Designing a minibinder for a YacL family protein

The target is a YacL family protein from Pontibacterium, possibly a single domain of it.

Target sequence: MEYEFSQDFTGPEARFSMGHEALGYWLTQEVGDRADKIASLFKALNDLTQGTAWDFVLDGFEYDLLLSRNDATVKAHSLNAGDEADLEEDMDFYDAESSARCGLEDFASLLKDWAEFVGYAG

The binder is a 63-residue miniprotein with two helices.

Starting sequence: SEAEKMAIGKPIRQIFDSIMDDALDELKAETGGKPSKKQYKEFIAYIRFLTKMMKITIFIVLN

Predicted complex (target, then binder):
């Protein structure tokens, strides 16, 4: 999983290699430099690591984030809403942009790098 | 300066983020947390419209 960060006047941006584009869109649009979101994600990672939680879900504008003790998944809301219609009509539209998954340790490293990039003080 | 531009852009983004947060809460309340495919499609179109308006607004204010 490869990614690059950049700063724009509309906020920080993350761009990912092929197969993980949805993480970039989610991180850019739905996390940004928002301290409340970043703090909640670090707390969730700590709870999963310490075994006080099994999973964590963060509802977003276009994407949901699902964390387990093993991995992190970002998936578009359209995949959740249109069960039977998704596969035919949404496949071309949402294929590369509709979901992304990585190991939980990779997600934790990503969040640390993002937090440093945006100047998170927590 | 770059610092001044960032100081102007950040509050504008925060306003749009708040509008989008409220819109998501409203969608969940109206649909009981289970929007239809059409409702999600319309909501995402609205979010993307707000994001474009945010970028345009920041561009106008900075120029």
């Amino acid at each position: 999983m490869e990614y690059e960060f950049s700063q724009d006047f509309t906020g920080p941006e993350a761009r990912f290699s092929m197969g993980h584009e949805a993480l970039g869109y989610w991180l850019t649009q739905e996390v940004g430099d928002r301290a409340d979101k970043i703090a909640s994600l670090f707390k969730a990672l700590n709870d999963l690591t310490q075994g006080t939680a099994w999973d964590f879900v963060l509802d977003g504008f276009e994407y949901d984030l699902l964390l387990s003790r093993n991995d992190a998944t970002v998936k578009a809301h359209s995949l959740n809403a249109g069960d039977e219609a998704d596969l035919e009509e949404d496949m071309d539209f949402y294929d590369a942009e509709s979901s992304a998954r990585c190991g939980l340790e990779d997600f934790a490293s990503l969040l640390k790098d993002w937090a440093e990039f945006v100047g998170y003080a927590g | 300066s770059e610092a001044e531009k960032m100081a102007i852009g950040k509050p504008i983004r925060q306003i749009f983020d708040s509008i989008m947060d409220d819109a998501l809460d409203e969608l969940k309340a109206e649909t009981g947390g289970k929007p239809s495919k059409k409702q999600y499609k319309e909501f995402i179109a609205y979010i993307r419209f707000l994001t474009k308006m945010m970028k345009i607004t920041i561009f106008i204010v900075l120029n």

The site consists largely of loops. It offers the aromatic rings of target Phe9 and Phe61, a polar stretch from Gln29 to Arg34, and the acidic Asp59 and Glu62. All structures and outcomes here are computed predictions, untested by experiment.

Every change is made in the binder, and each variant is compared with the baseline, the best design so far.

1. Problem: What does p.Lys55Thr do? Binder Lys55, in the second helix, rests against target Thr10. Solution: Predicted affinity decreases, and the model cannot place the variant confidently. Threonine may be too short to reach Thr10, and its branched side chain suits a helix less well. The baseline stays.

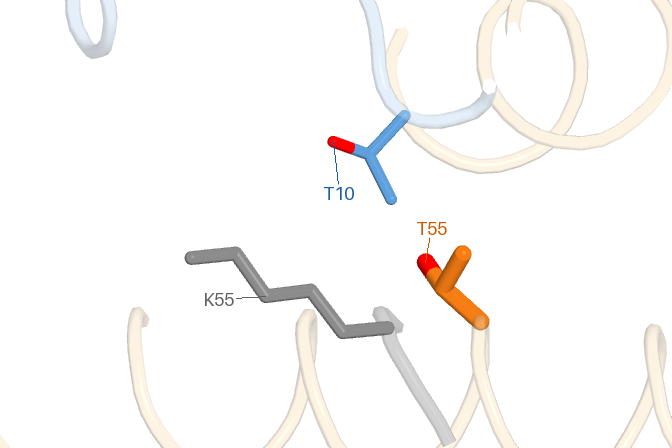
The p.Lys55Thr variant is overlaid on the earlier pose near target Thr10, with the old side chain gray, the new one orange and target residues blue. Here and below, any dashes link polar atoms that lie close in one sampled model; the text follows the consensus of the predictions, so the two can differ.

2. Problem: How does p.Lys37Val/p.Ile58Arg fare? In the second helix, Lys37 touches target Gly82, and Ile58 lies against target Phe9 and Thr10. Solution: The pair comes out behind in the prediction, with no reliable binding geometry. A charge may be unwelcome beside Phe9, but the lost lysine could also be responsible.

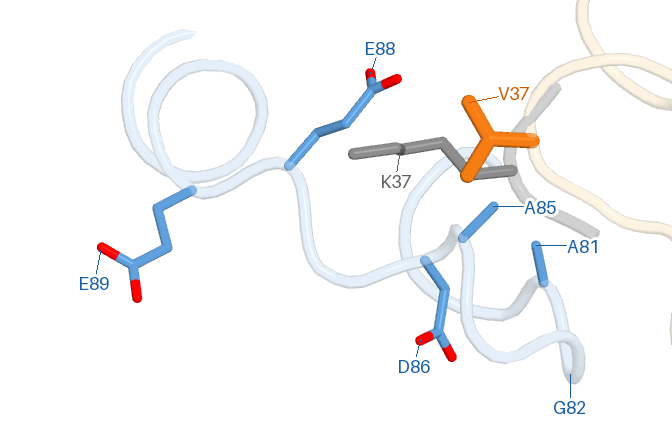
The p.Lys37Val change is shown with target Ala81, Gly82, Asp86 and Glu88.

3. Problem: What follows from p.Met20Tyr/p.Phe43Val? Met20 and Phe43 meet target Phe61 from different helices. Solution: The variant is predicted to weaken binding, and its placement is uncertain. Enlarging one side chain while shrinking the other may distort the pocket around Phe61. Neither change is kept.

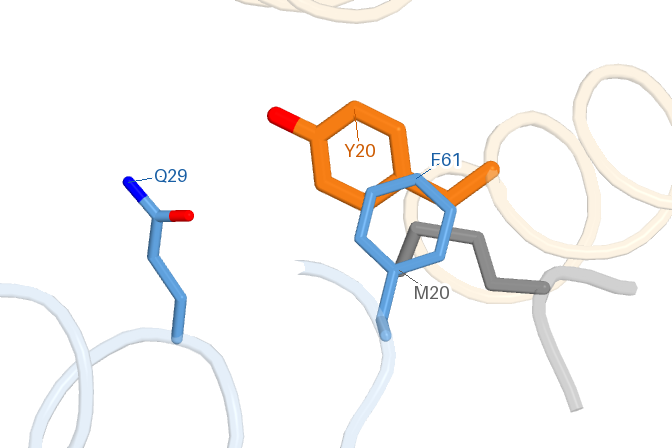
The p.Met20Tyr change is shown with target Gln29 and Phe61.

4. Problem: What is the effect of p.Leu24His? Leu24, in the first helix, also touches target Phe61. Solution: Predicted affinity increases, and this becomes the baseline. His24 lies along target Asp59, Gly60 and Phe61 and hydrogen-bonds to the Gly60 backbone. A compact polar ring probably suits this exposed backbone better than leucine does. Elsewhere, binder Arg13 takes over the salt bridge to target Asp33 from binder Lys10, while losing its hydrogen bonds to the backbone of target Thr10 and Thr28.

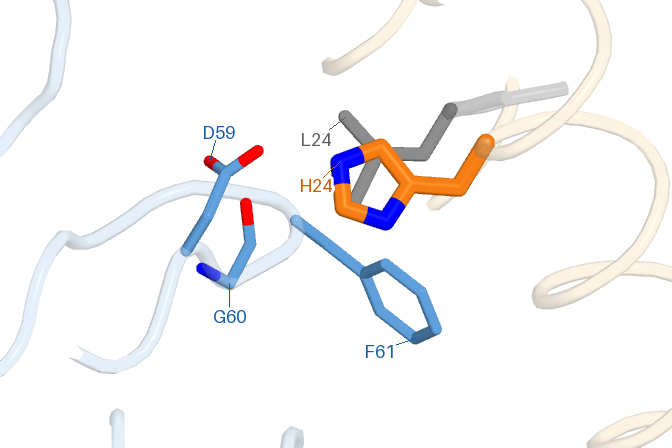
The p.Leu24His change is shown with target Asp59, Gly60 and Phe61.

5. Problem: How does p.Met20Lys/p.Thr51Arg compare? Met20 contacts target Phe61, while Thr51, in the second helix, only grazes target Gln29. Solution: This variant comes out ahead in the prediction, and both changes are carried forward. Lys20 still meets Phe61, presumably through its hydrocarbon stem. Arg51 reaches along Gln29 and forms a salt bridge with target Glu62. That bridge is a plausible source of the gain, though neither change is tested alone.

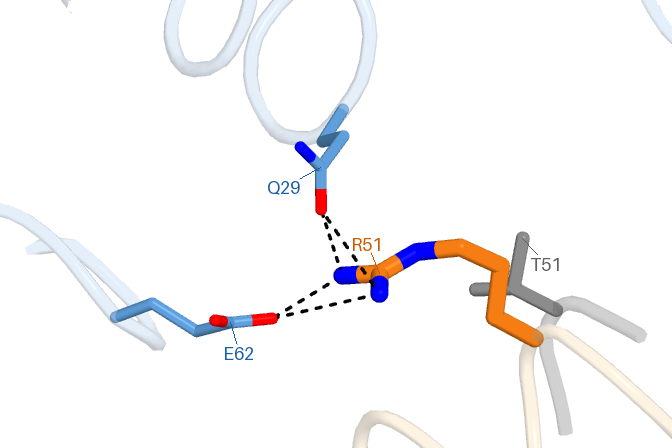
The p.Thr51Arg change is shown with target Gln29 and Glu62.

6. Problem: What happens with p.Gln14Glu? Gln14, in the first helix, has no lasting contact with the target. Solution: Predicted affinity is essentially unchanged. Glu14 also stays clear of the target, so its charge probably has little to act on. The baseline keeps glutamine.

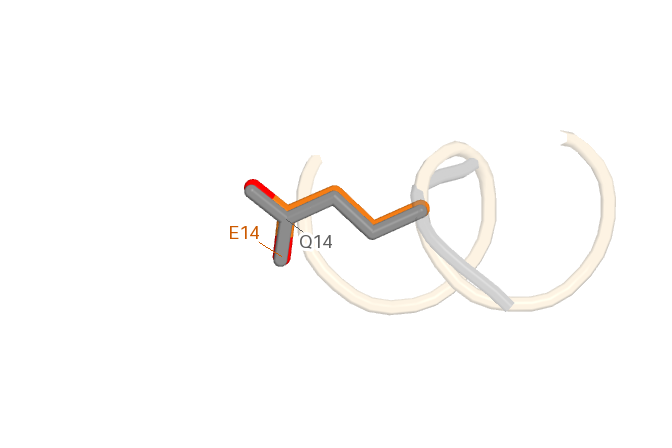
The p.Gln14Glu change is shown, with no target residue near enough to draw.

7. Problem: What does p.Arg48Lys/p.Arg51His do? Both arginines form salt bridges with target Glu62, and Arg51 also touches target Gln29. Solution: Predicted affinity decreases sharply. Lys48 merely brushes Glu62, and His51 makes no consistent contact. Lysine keeps the charge but lacks arginine's broad hydrogen-bonding tip, while histidine is shorter and mostly neutral. Losing both bridges probably explains the drop.

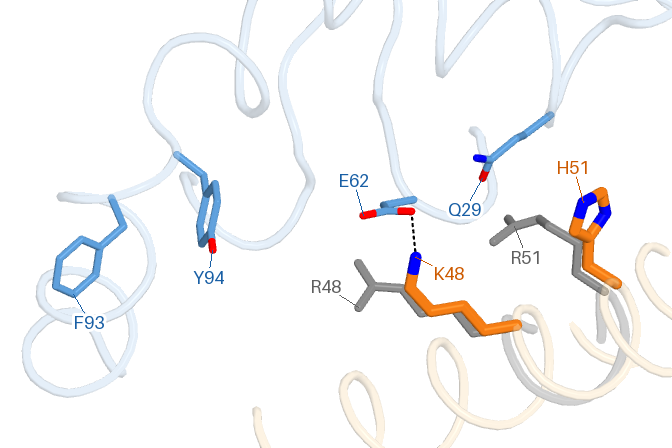
The p.Arg48Lys/p.Arg51His changes are shown with target Gln29, Glu62, Phe93 and Tyr94.

8. Problem: What comes of p.Thr57Val? Thr57, in the second helix, has no regular partner on the target. Solution: The variant finishes about level in the prediction and is set aside. Valine has a similar shape and likewise stays out of the interface, so the missing hydroxyl seems to matter little.

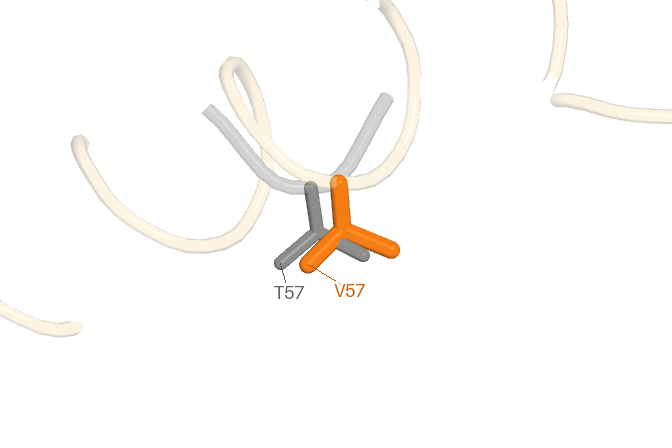
The p.Thr57Val change is shown, with no target residue in drawing range.

9. Problem: How does p.Asp17Trp/p.Tyr40Arg fare? Asp17, in the first helix, touches target Arg34. Tyr40, in the second, lies against target His77 and hydrogen-bonds to it. Solution: The pair is predicted to strengthen binding and joins the baseline. Trp17 spreads across target Gln29, Glu30, Val31, Arg34 and Phe61. Arg40 forms a salt bridge with target Asp59, hydrogen-bonds to the Phe61 backbone, and contacts His77 and Leu79. Both the broad ring and the complementary charge may contribute.

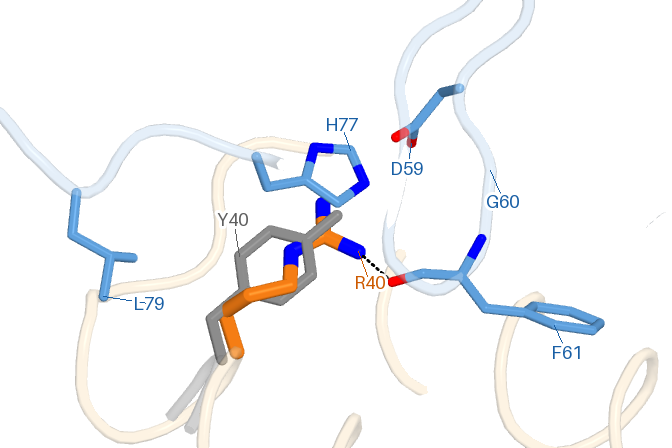
The p.Tyr40Arg change is shown with target Asp59, Gly60, Phe61, His77 and Leu79.

10. Problem: What is the effect of p.Arg13Met/p.Arg40Phe? Arg13 touches target Thr10 and Gly11 and pairs with Asp33. Arg40 engages target Asp59, the Phe61 backbone, His77 and Leu79. Solution: The variant falls far behind in the prediction, and no dependable pose emerges. Neither replacement can form a salt bridge, so the binder probably loses polar anchors in separate parts of the site.

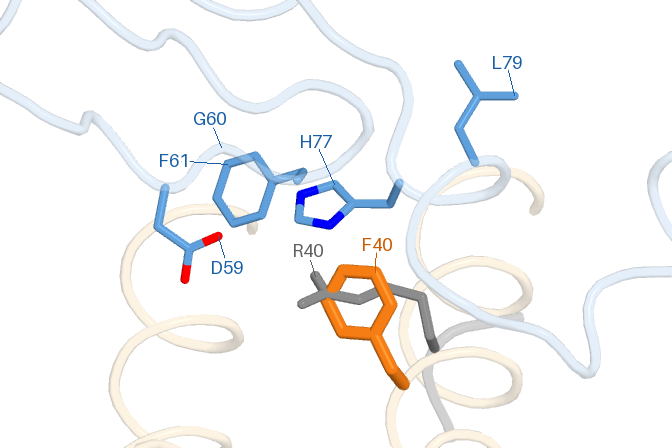
The p.Arg40Phe change is shown with target Asp59, Phe61, His77 and Leu79.

11. Problem: What follows from p.Met6Asn/p.His24Trp? In the first helix, Met6 covers target Gln7, Asp8 and Phe9, while His24 lies along target Asp59, Gly60 and Phe61. Solution: Predicted affinity decreases, and the baseline stands. Asn6 retains only Gln7, while Trp24 touches the same residues as histidine did. Binder Lys5 and Ile8 move against Phe9, but contacts with target Thr10, Gln29 and Leu79 disappear. The shorter, polar asparagine may be at fault, or the bulky tryptophan may shift the fit.

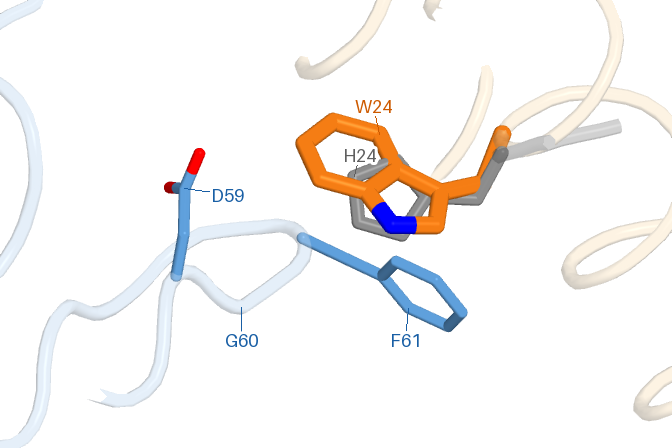
The p.His24Trp change is shown with target Asp59, Gly60 and Phe61.

12. Problem: How does p.Glu2Tyr/p.Trp17Phe compare? Glu2, at the start of the first helix, has no stable target contact in this baseline. Trp17 spans target Gln29, Glu30, Val31, Arg34 and Phe61. Solution: Predicted affinity holds roughly steady, and neither change is adopted. Tyr2 reaches target Phe9, while the smaller Phe17 lets go of Val31 and Phe61. A gain may offset a loss, or both effects may be small.

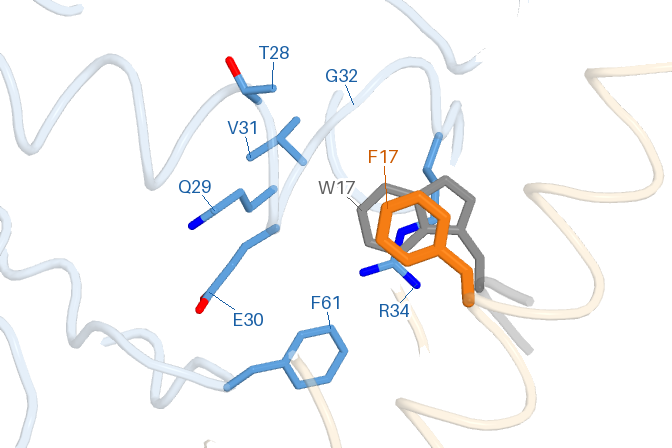
The p.Trp17Phe change is shown with target Gln29, Glu30, Val31, Arg34 and Phe61.

13. Problem: What happens with p.His24Trp/p.Ile44Glu? His24 borders target Asp59, Gly60 and Phe61, and Ile44, in the second helix, leans on target Glu62. Solution: These changes are predicted to weaken binding greatly. Trp24 loses Gly60, and binder Lys37 and Arg40 both lose target Leu79. Glu44 remains against Glu62, which suggests repulsion between like charges. Tryptophan may share the blame, since it also appears in variant 11.

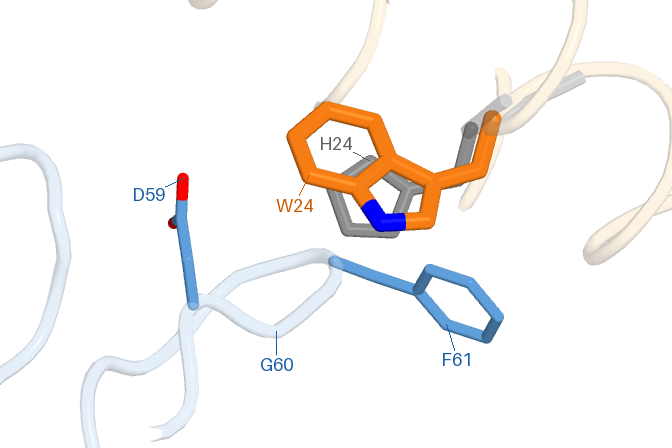
The p.His24Trp change in this variant is shown with target Asp59, Gly60 and Phe61.

14. Problem: What does p.Glu2Tyr/p.Gly9Ala do? Glu2 makes no persistent target contact, and Gly9, also in the first helix, only skims target Phe9. Solution: Predicted affinity increases, giving a new baseline. Tyr2, Ala9 and binder Lys5 now all meet Phe9. Alanine adds a methyl group beside the ring and generally stabilizes a helix better than glycine does. Either effect could help, as could the tyrosine.

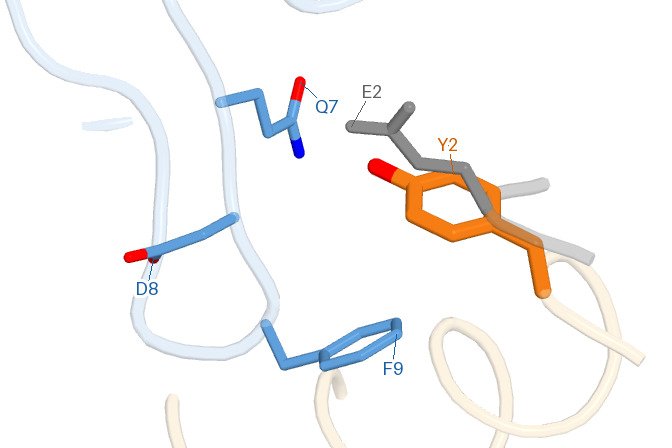
The p.Glu2Tyr change is shown with target Gln7, Asp8 and Phe9.

15. Problem: What comes of p.Arg13Thr/p.Lys28Phe? Arg13 hydrogen-bonds to the target Phe9 backbone, touches Thr10 and Gly11, and pairs with Asp33. Lys28, in the first helix, has only marginal contact with target Asp59. Solution: The prediction is close to a tie, so the baseline stays. Thr13 keeps only Thr10, but Phe28 settles against Asp59, and binder His24 gains hydrogen bonds to that residue. These may compensate, or Arg13 may matter less than its contacts suggest.

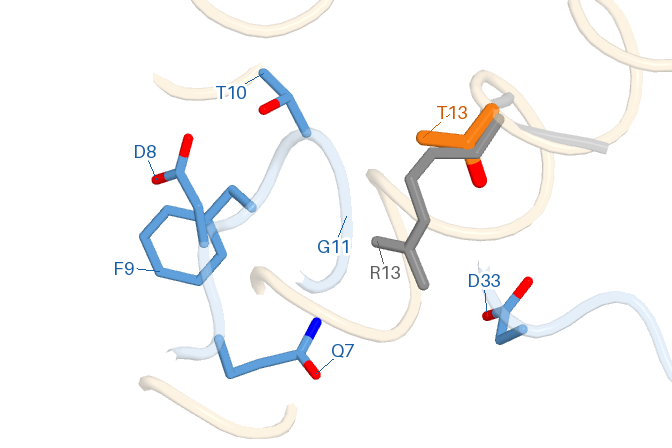
The p.Arg13Thr change is shown with target Phe9, Thr10, Gly11 and Asp33.

16. Problem: What is the effect of p.Tyr2Thr? Tyr2 rests on target Phe9. Solution: Predicted affinity hardly moves, and tyrosine stays. Thr2 still touches Phe9, so an aromatic ring seems unnecessary here. That makes Ala9 a reasonable candidate for the gain in variant 14, although it is never tested alone.

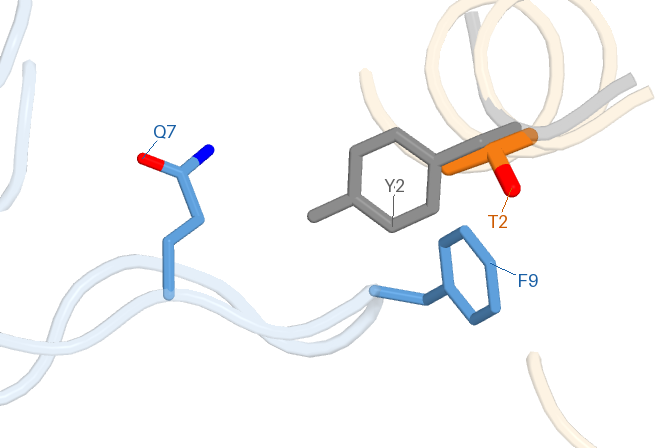
The p.Tyr2Thr change is shown with target Gln7 and Phe9.

17. Problem: How does p.Lys20Ala/p.Phe43Tyr fare? Lys20 and Phe43 both flank target Phe61. Solution: The variant comes out behind in the prediction. Both replacements still touch Phe61, so the contacts do not readily explain the loss. Alanine may cover less of the ring, or the tyrosine hydroxyl may fit poorly.

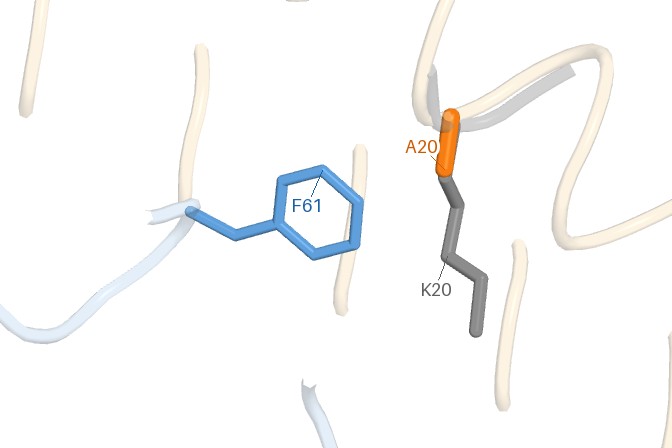
The p.Lys20Ala change is shown with target Phe61.

18. Problem: What follows from p.Ile47Val/p.Arg51Val? Ile47, in the second helix, contacts target Phe61, while Arg51 touches target Gln29 and pairs with Glu62. Solution: The pair is predicted to weaken binding and is dropped. Val47 still reaches Phe61, but Val51 loses hold of the target. The missing salt bridge is a likely cause, in line with variants 5 and 7, though the smaller Val47 may contribute.

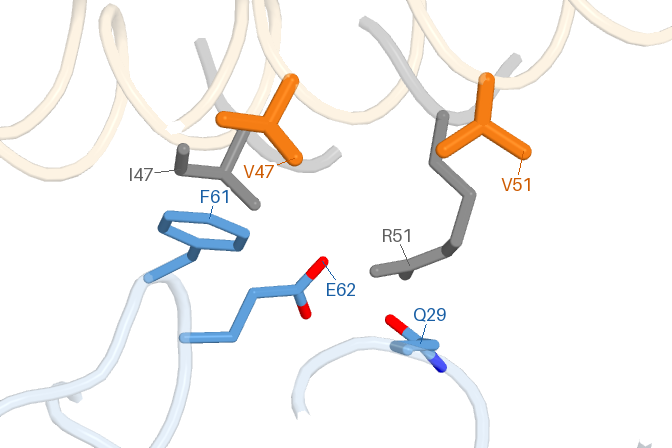
The p.Ile47Val/p.Arg51Val changes are shown with target Gln29, Phe61 and Glu62.

The best design overall is variant 14, which differs from the start by p.Glu2Tyr/p.Gly9Ala/p.Asp17Trp/p.Met20Lys/p.Leu24His/p.Tyr40Arg/p.Thr51Arg. It comes out far ahead of the starting design in the prediction, and its interface is modelled with confidence.

Final sequence: SYAEKMAIAKPIRQIFWSIKDDAHDELKAETGGKPSKKQRKEFIAYIRFLRKMMKITIFIVLN

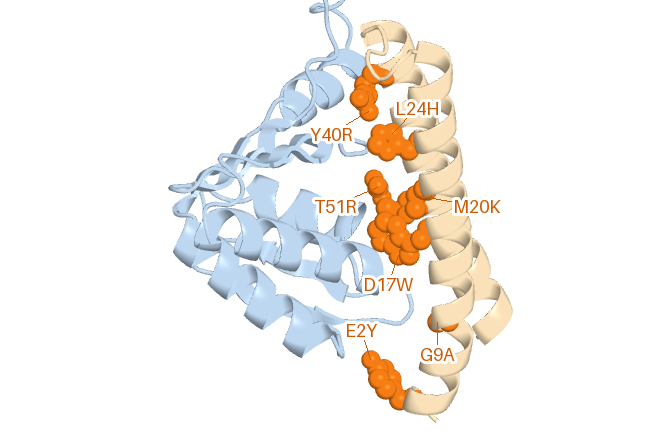
The final complex is shown with the target pale blue, the binder pale orange and the side chains that differ from the start as orange spheres.

The predictions favor a binder that surrounds the target's two phenylalanines and meets its acidic residues with arginine. Target Phe61 sits among binder Trp17, Lys20, His24, Phe43 and Ile47. The preferred side chains there are a broad aromatic at 17, a long flexible chain at 20, a compact polar ring at 24, and nonpolar groups at 43 and 47. Target Phe9 is covered by a largely nonpolar patch that includes binder Met6, Ala9, Ile58 and Leu62, with Lys55 beside target Thr10.

For charge, the predictions favor binder Arg40 against target Asp59, and Arg48 and Arg51 against target Glu62. Binder Arg13 and Asp21 pair with target Asp33 and Arg34, although Arg13 can be replaced in at least one combination. Binder positions 2, 14 and 57 tolerate the alternatives tried.

The predictions argue against threonine at binder position 55. With less certainty, because the changes come in pairs, they also discourage an acid at 44, tryptophan at 24, a charge at 58, trimming the side chains around target Phe61, and removing the arginines that face target Asp59 and Glu62.